A nanobody against Ectocarpus Enhancer of rudimentary homolog

A tyrosine on an accessible β-strand, flanked by helices bearing both oily and charged side chains, marks the binding site on Enhancer of rudimentary homolog from Ectocarpus. The binder is a nanobody, numbered sequentially along its chain.

Target sequence: MGYHTILLVQRDSVNSRMYYDLPSTSQAMERVVKMYEARLKEVNPRQVHITYDITDLYGFIDELGDLSALVANTDTGMYTPHGKAWIKEYLFKYFQQQAET

Starting binder: EVQLAESGGGLVEPGGSLRLSCAASGRTFSGYNLGWGRQAPGKQRELVATIYIDGATNYVDSVKGRFTISRDNAKNTVYLQMNSLKPEDTAVYYCNASRQTGRLSIILSWGQGTQVTVSS

Co-folded model of the target and the binder:
């Protein structure tokens, strides 16, 4: 859920900068989760079920050189930038809400 | 959010049994995978057992055949039946709740823990 969002990602160096243009904030946040889960699957290719703590996801986010979400506000026509701390808080609430519905 | 409260810990002789309970309050329990972790003094917390929303279970090798995890969604409760207890099982046991994301699960909360001590 949320507005059109541009996700800016830098892994190690300036040469690893990428962006993703996504129709919603929730899809942008899902992209962040999928990046970490892909690493987990690569390291644990035979496991049927993998369980991780949300703090491990936060650690992955902290290892990134940069991670920013530019969220559209269609009422103003502007994009609001958000950093790693906001993204972590969003992800926690996002997973909480999904589990509770 | 879901809040977790463990009970059923205590002192037991080697070879004995205990049944731990974890009650969840707040929102619905049925949307979560549930599990138990434990932390012995001076060690890192380790996952012990998980029961998934589809009923599948997973155990750490050291407890397979001795511990059984089960859930009662109507009572918002998860259980850990611990048999043939060994001194090595001495730890604080923590209940956890996680969200399924495909074949992965992300733990969002832990309980406050219940002490299990196995000694003669």
């Amino acid at each position: 859920m949320g507005y059109h969002t541009i996700l800016l990602v830098q892994r190690d160096s300036v040469n690893s900068r990428m962006y993703y243009d996504l129709p919603s904030t929730s899809q942008a946040m899902e992209r962040v989760v999928k990046m970490y889960e892909a690493r987990l699957k690569e390291v644990n290719p035979r496991q049927v079920h993998i369980t991780y703590d949300i703090t491990d996801l936060y650690g992955f986010i902290d290892e990134l050189g940069d991670l920013s979400a530019l969220v559209a506000n269609t009422d103003t026509g502007m994009y609001t930038p958000h950093g790693k701390a906001w993204i972590k808080e969003y992800l926690f609430k996002y997973f909480q809400q999904q589990a509770e519905t | 959010e879901v809040q977790l409260a463990e009970s059923g810990g205590g002192l037991v002789e080697p070879g004995g049994s205990l049944r731990l309970s974890c009650a969840a309050s707040g929102r619905t329990f049925s949307g979560y995978n549930l599990g138990w972790g434990r932390q012995a003094p001076g060690k890192q917390r380790e996952l012990v057992a998980t029961i998934y929303i589809d009923g599948a279970t997973n155990y750490v090798d050291s407890v397979k055949g001795r511990f059984t995890i089960s859930r009662d969604n109507a009572k918002n409760t998860v259980y850990l039946q611990m048999n043939s207890l060994k001194p090595e099982d001495t730890a604080v046991y923590y209940c956890n709740a996680s969200r399924q994301t495909g074949r992965l699960s992300i733990i969002l909360s832990w309980g406050q823990g219940t002490q299990v001590t196995v000694s003669s």

At the outset, the binder's CDR3 loop pairs backbone to backbone with target Ile50, Tyr52 and Ile54. Its side chains also reach target Glu37, Leu40 and Lys41 on one helix and Phe95 on another. All structures and binding effects here are computed from modelled interfaces, not measured. Each step edits the reference, meaning the best design so far.

1. Our model estimates that Ser105Val diminishes binding. This CDR3 position keeps its backbone hydrogen bonds to target Ile50 and Tyr52 and still rests against target Thr51, so valine's extra carbon finds no new partner. Elsewhere, contacts with target Leu40, His49 and Glu100 lapse. Serine stays.

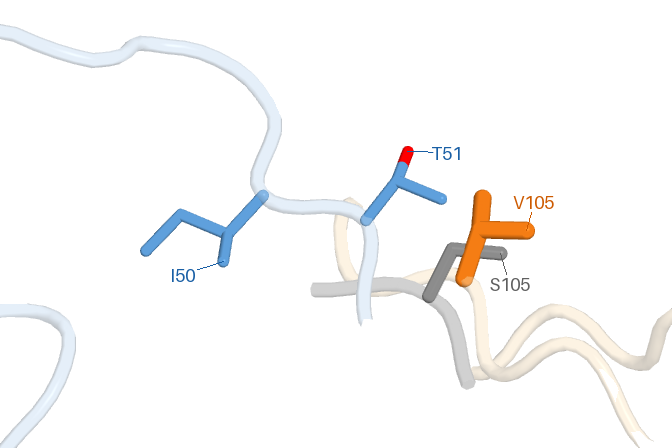
Ser105Val beside target Ile50 and Thr51, with the old side chain gray, the new one orange and target residues blue. The close-ups each come from a single predicted structure, whose polar contacts are dashed; the text goes by what most predictions agree on, which may be fewer bonds.

2. The complex bearing Ile106Val is predicted to be tighter than the reference complex. Valine in CDR3 meets target Tyr52, Ile54 and Phe95, as isoleucine does. Binder Arg99 gains a hydrogen bond to the target Phe95 backbone and binder Leu108 reaches target Phe92, although some contacts go, including binder Arg103's backbone bond to target Ile50. The shorter side chain may let its neighbours settle against the helix. This design becomes the reference.

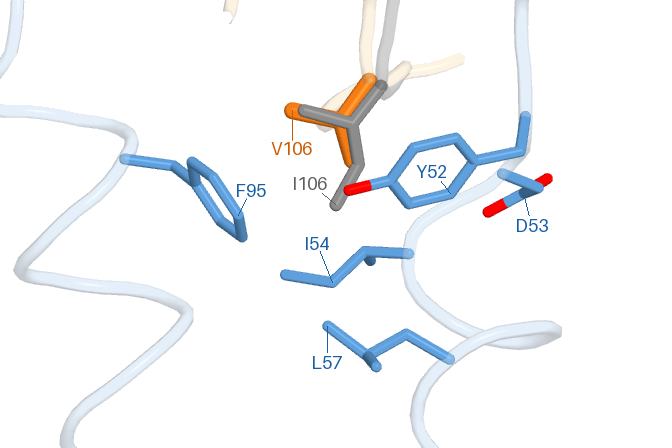
Ile106Val among target Tyr52, Ile54 and Phe95.

3. Computed binding strength for the Ile107Lys variant is far lower than for the reference. Isoleucine lies against target Thr51 and Tyr52, its backbone bonded to target Tyr52 and Ile54. With lysine the model cannot place the binder reliably, so the new contacts are unknown. A flexible, charged chain may support this stretch of CDR3 poorly. The edit is dropped.

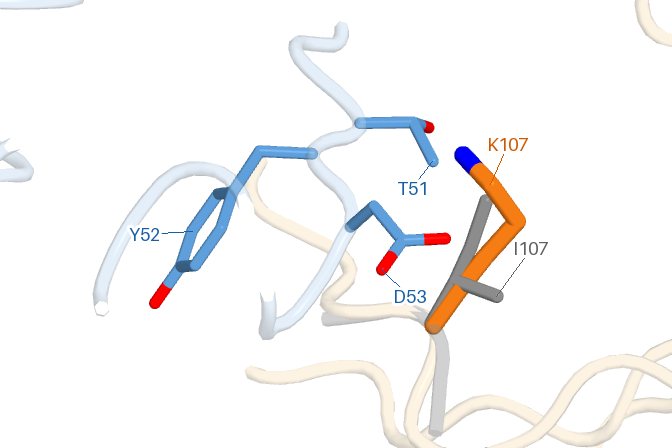
Ile107Lys near target Thr51, Tyr52 and Asp53.

4. Our calculations indicate that Ser105Tyr disfavors complex formation. Tyrosine keeps serine's backbone bonds and its contact with target Thr51, but the ring adds no partner, and binder Ile107 loses touch with target Tyr52. Extra surface apparently earns nothing here, and serine remains.

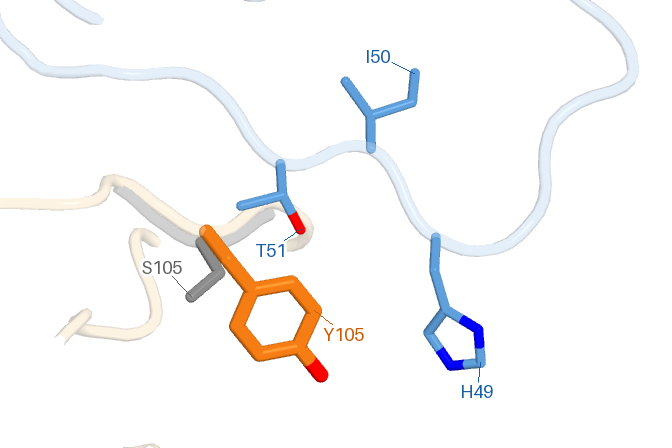
Ser105Tyr with target His49, Ile50 and Thr51.

5. The Leu108Phe variant is expected to associate with the target far less readily than the reference. Leucine, late in CDR3, fits among target Ile54, Phe92, Phe95 and Gln96. Phenylalanine retains only Phe95 and Gln96, while binder Thr101 also parts from Phe95. The rigid ring seems the wrong shape for this hydrophobic recess, so leucine is kept.

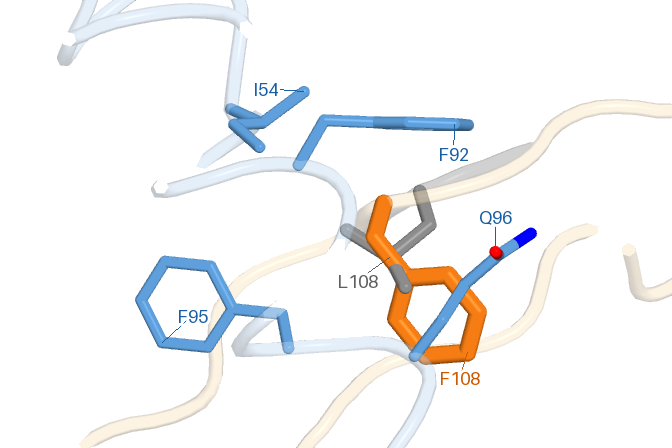
Leu108Phe with target Ile54, Phe92, Phe95 and Gln96.

6. With Leu104Phe, the binder's predicted hold on the target is tighter. Both side chains occupy the pocket formed by target Glu37, Leu40, Lys41, Ile50 and Tyr52. The ring probably fills it better, lying against the tyrosine and the carbon stems of the charged residues. Binder Arg103 recovers its backbone bond to target Ile50, while binder Thr101 loses a hydrogen bond to target Glu37. The edit enters the reference.

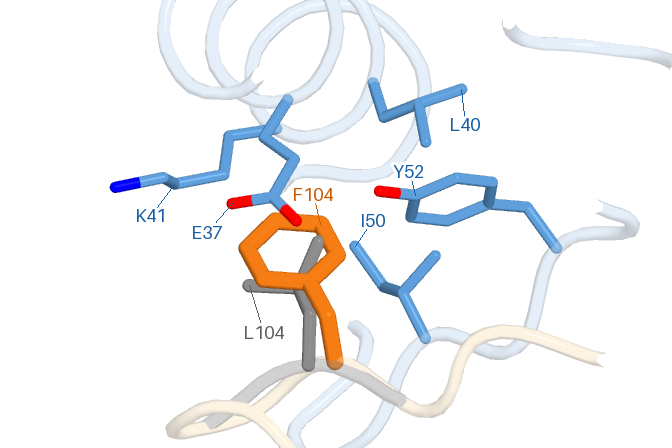
Leu104Phe amid target Glu37, Leu40, Lys41, Ile50 and Tyr52.

7. The model estimates that Ser105Ile weakens binding. Isoleucine reproduces serine's contacts with the target strand. Binder Arg103 now touches target Lys41, but binder Arg99 and Leu108 slip from target Phe95 and Phe92, respectively. Even a branched, strand-favoring residue brings no benefit, and the edit is set aside.

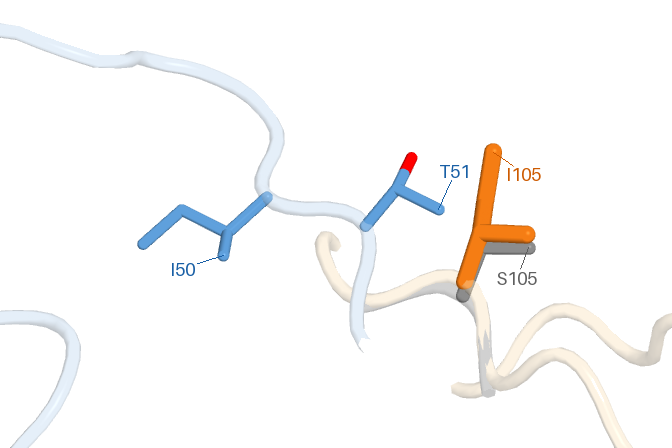
Ser105Ile next to target Ile50 and Thr51.

8. The modelled complex with Ser105Arg is likely looser than the reference complex. Arginine preserves the backbone pairing and adds a hydrogen bond to target Thr51, yet binder Arg99 loses side-chain contact with target Phe95, and binder Leu108 with target Gln96. The new bond apparently cannot offset these distant losses. The reference is unchanged.

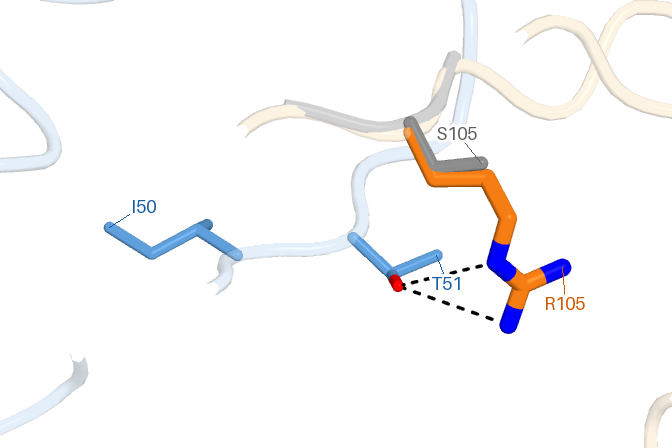
Ser105Arg alongside target Ile50 and Thr51.

9. Predicted binding strength for the Phe104Trp variant is lower than for the reference. Tryptophan touches the same pocket residues and adds a hydrogen bond to target Glu37, but binder Arg99 loses its bond and its packing with target Phe95. The larger ring may nudge the loop out of position. Phenylalanine stays.

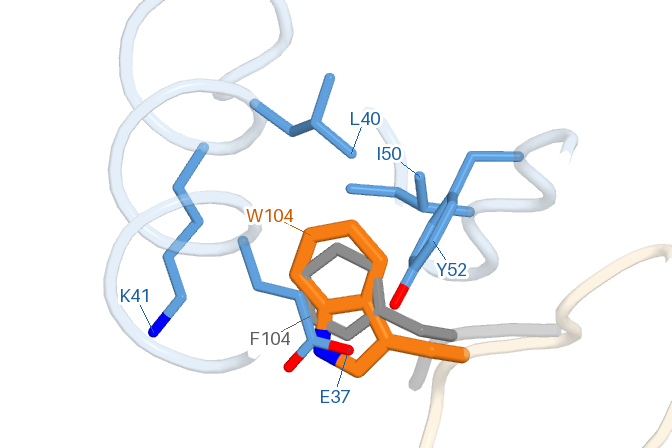
Phe104Trp amid target Glu37, Leu40, Lys41, Ile50 and Tyr52.

10. The calculations indicate that Phe104Lys disfavors association. Lysine forms a salt bridge with target Glu37 but gives up target Leu40, Lys41, Ile50 and Tyr52. New hydrogen bonds from binder Thr101 to target Gln98 and binder Ser105 to target His49 do not compensate. Filling the pocket seems worth more than pairing with the charge at its rim, and the edit is discarded.

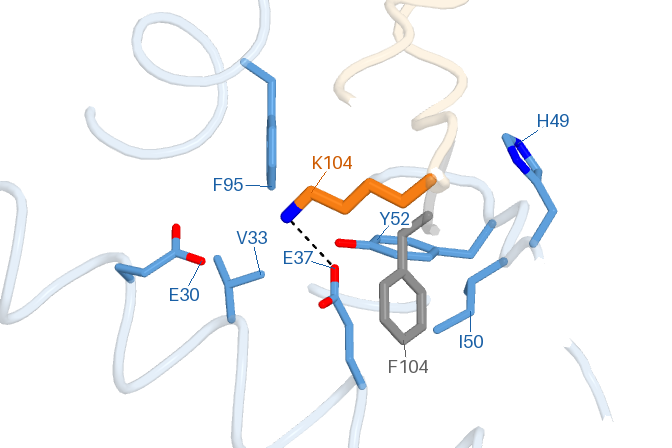
Phe104Lys with target Glu37, Ile50 and Tyr52.

11. The Ile107Asn variant is predicted to associate far less readily than the reference. Asparagine keeps the backbone pairing and forms a hydrogen bond to target Asp53, but leaves target Thr51, as does binder framework residue Leu47. Isoleucine and Leu47 may together form a nonpolar cover over the threonine that a polar side chain cannot sustain. Isoleucine is retained.

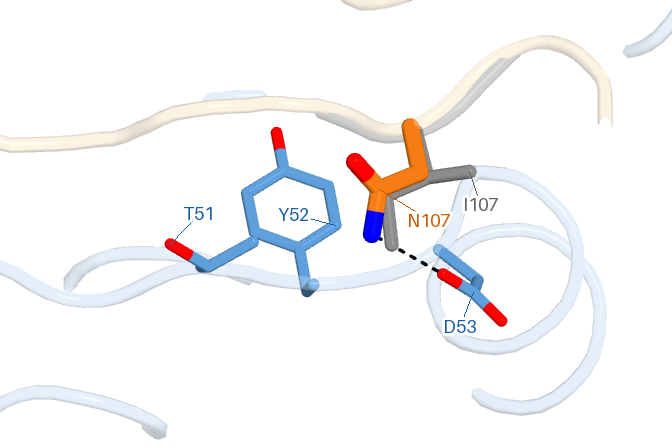
Ile107Asn near target Thr51, Tyr52 and Asp53.

12. With Asn58Asp + Phe104Gly + Ser105Lys + Ile107His, the computed hold is far looser. Position 58, in CDR2, has no lasting target contact either way. Glycine vacates the pocket, only grazing target Glu37 and Ile50, and lysine repeats serine's contacts. Histidine touches target Thr51 and Asp53, but binder Leu47 again leaves Thr51. The empty pocket and the replaced isoleucine are both plausible causes, though their shares cannot be separated. None of these edits is kept.

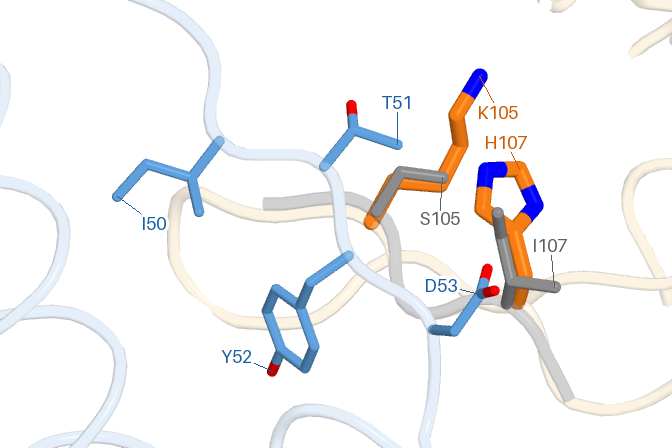
Ile107His and Ser105Lys along target Ile50, Thr51, Tyr52 and Asp53.

13. Our model estimates that Tyr52Phe + Phe104Ile + Val106Ile + Leu108Val diminishes binding. The binder shifts on the target, and its Phe52, in CDR2, makes fuller contact with target His49. Within CDR3, position 104 loses target Leu40, position 106 loses target Ile54, and Val108 trades its whole recess for target Ala99. These swaps preserve hydrophobic character but apparently spoil the fit between them. The reference stands.

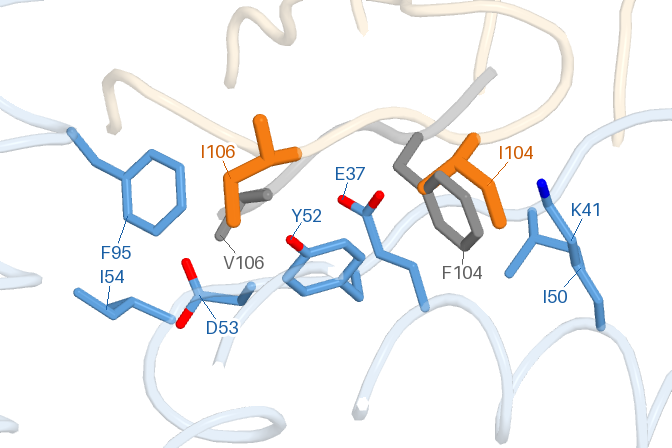
Phe104Ile and Val106Ile with target Glu37, Lys41, Ile50, Tyr52, Ile54 and Phe95.

14. The complex bearing Arg99Val + Thr101Leu + Arg103Asp + Ser105Arg is predicted to be tighter than the reference complex. Val99 still contacts target Phe95 and Ala99 but forfeits arginine's hydrogen bonds and its salt bridge with target Glu100. Leu101, like threonine, only brushes the helices. Asp103 keeps the backbone bond to target Ile50 and forms a salt bridge with target Lys41, replacing a like charge with an opposite one. Arg105 adds a hydrogen bond to target Thr51.

The charge reversal is an attractive explanation, but no variant isolates it, and Ser105Arg alone was unfavorable in step 8. The edits pass into the reference together.

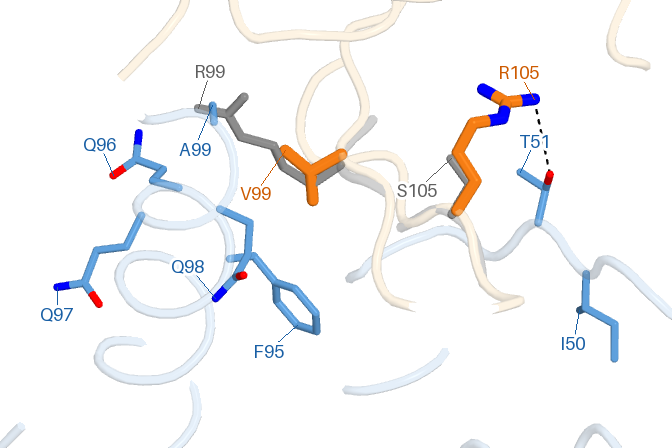
Arg99Val and Ser105Arg with target Ile50, Thr51, Phe95 and Ala99.

15. Modelled binding strength for Gly31Leu + Leu101His + Arg105Leu + Leu108Tyr is lower than for the reference. Leu31, in CDR1, reaches target Glu100, and His101 forms hydrogen bonds to target Glu30 and Glu37. However, Leu105 lacks the bond to target Thr51, Tyr108 loses target Ile54 and Phe92, and binder Val106 also leaves Ile54. The ring at 108 echoes step 5, although it cannot be blamed alone. The set is dropped.

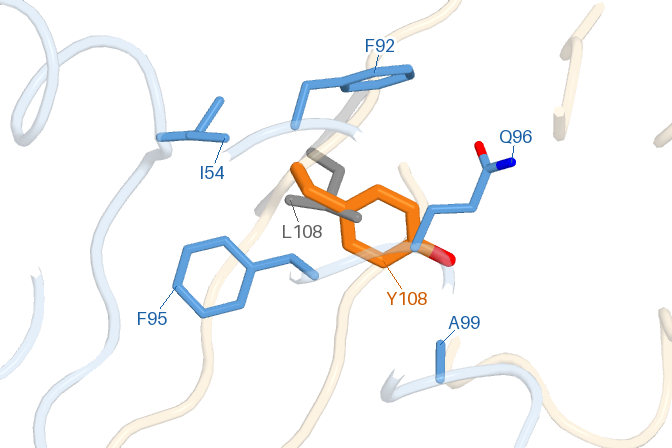
Leu108Tyr with target Ile54, Phe92, Phe95, Gln96 and Ala99.

16. Our calculations indicate that Ile107Tyr strongly disfavors complex formation. Tyrosine maintains the backbone pairing and contact with target Thr51, and extends to target Asp53. Binder Leu47 loses Thr51, binder Arg105 loses its hydrogen bond there, and binder Leu108 leaves target Gln96. Isoleucine's compact aliphatic shape seems to matter to its neighbours, and it stays.

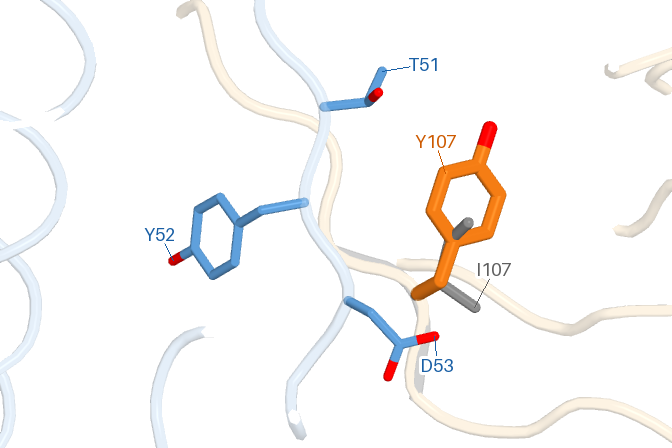
Ile107Tyr near target Thr51, Tyr52 and Asp53.

17. The Leu101Arg variant is expected to associate about as readily as the reference. Where leucine makes glancing contacts, arginine forms salt bridges with target Glu30 and Glu37 and lies against target Val33 and Phe95. The cost of stripping water from these charges may cancel their attraction. Leucine remains.

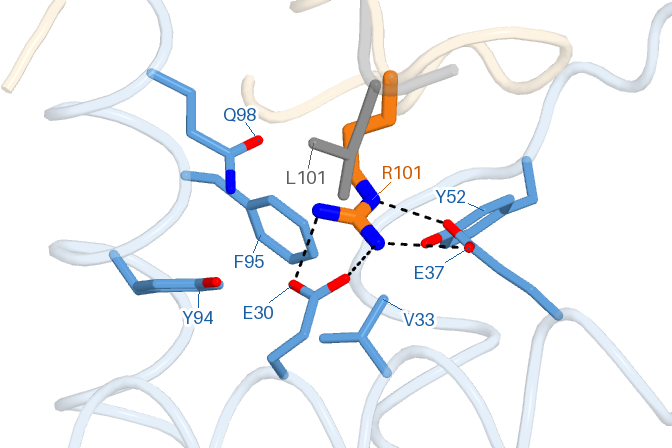
Leu101Arg with target Glu30, Val33, Glu37 and Phe95.

The best design overall comes from step 14 and carries Arg99Val + Thr101Leu + Arg103Asp + Leu104Phe + Ser105Arg + Ile106Val. It is predicted to bind far better than the starting nanobody, with a confidently modelled interface.

Final binder: EVQLAESGGGLVEPGGSLRLSCAASGRTFSGYNLGWGRQAPGKQRELVATIYIDGATNYVDSVKGRFTISRDNAKNTVYLQMNSLKPEDTAVYYCNASVQLGDFRVILSWGQGTQVTVSS

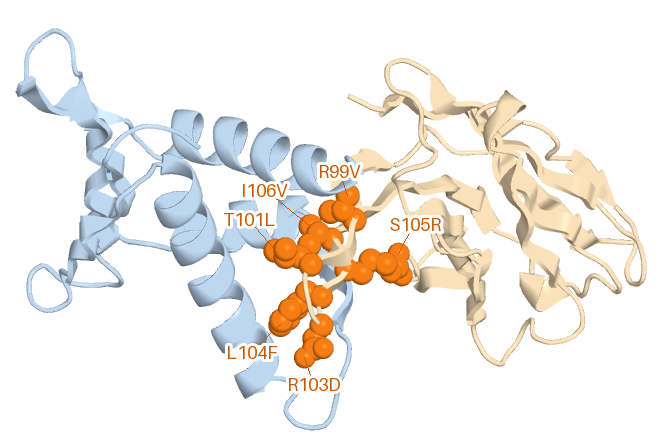
The final complex, with the target pale blue, the binder pale orange and side chains that differ from the start as orange spheres.

For this target, the predictions favor a CDR3 whose positions 103, 105 and 107 pair through the backbone with target Ile50, Tyr52 and Ile54, supported by well-fitted hydrophobic side chains. Binder position 104 does best with phenylalanine in the pocket beside target Tyr52, and position 106 with valine against target Ile54 and Phe95. Position 107 prefers isoleucine over target Thr51, next to binder Leu47, and position 108 prefers leucine reaching target Ile54 and Phe92. Aspartate at 103, opposite target Lys41, is favored in company with binder Val99, Leu101 and Arg105, though its own contribution is untested. Position 101 accepts leucine or arginine.

The predictions argue against polar, charged or aromatic replacements at 107, rings at 108, tryptophan or lysine at 104, and enlarging serine 105 on its own. An added hydrogen bond or salt bridge does not appear to repay the loss of close nonpolar packing.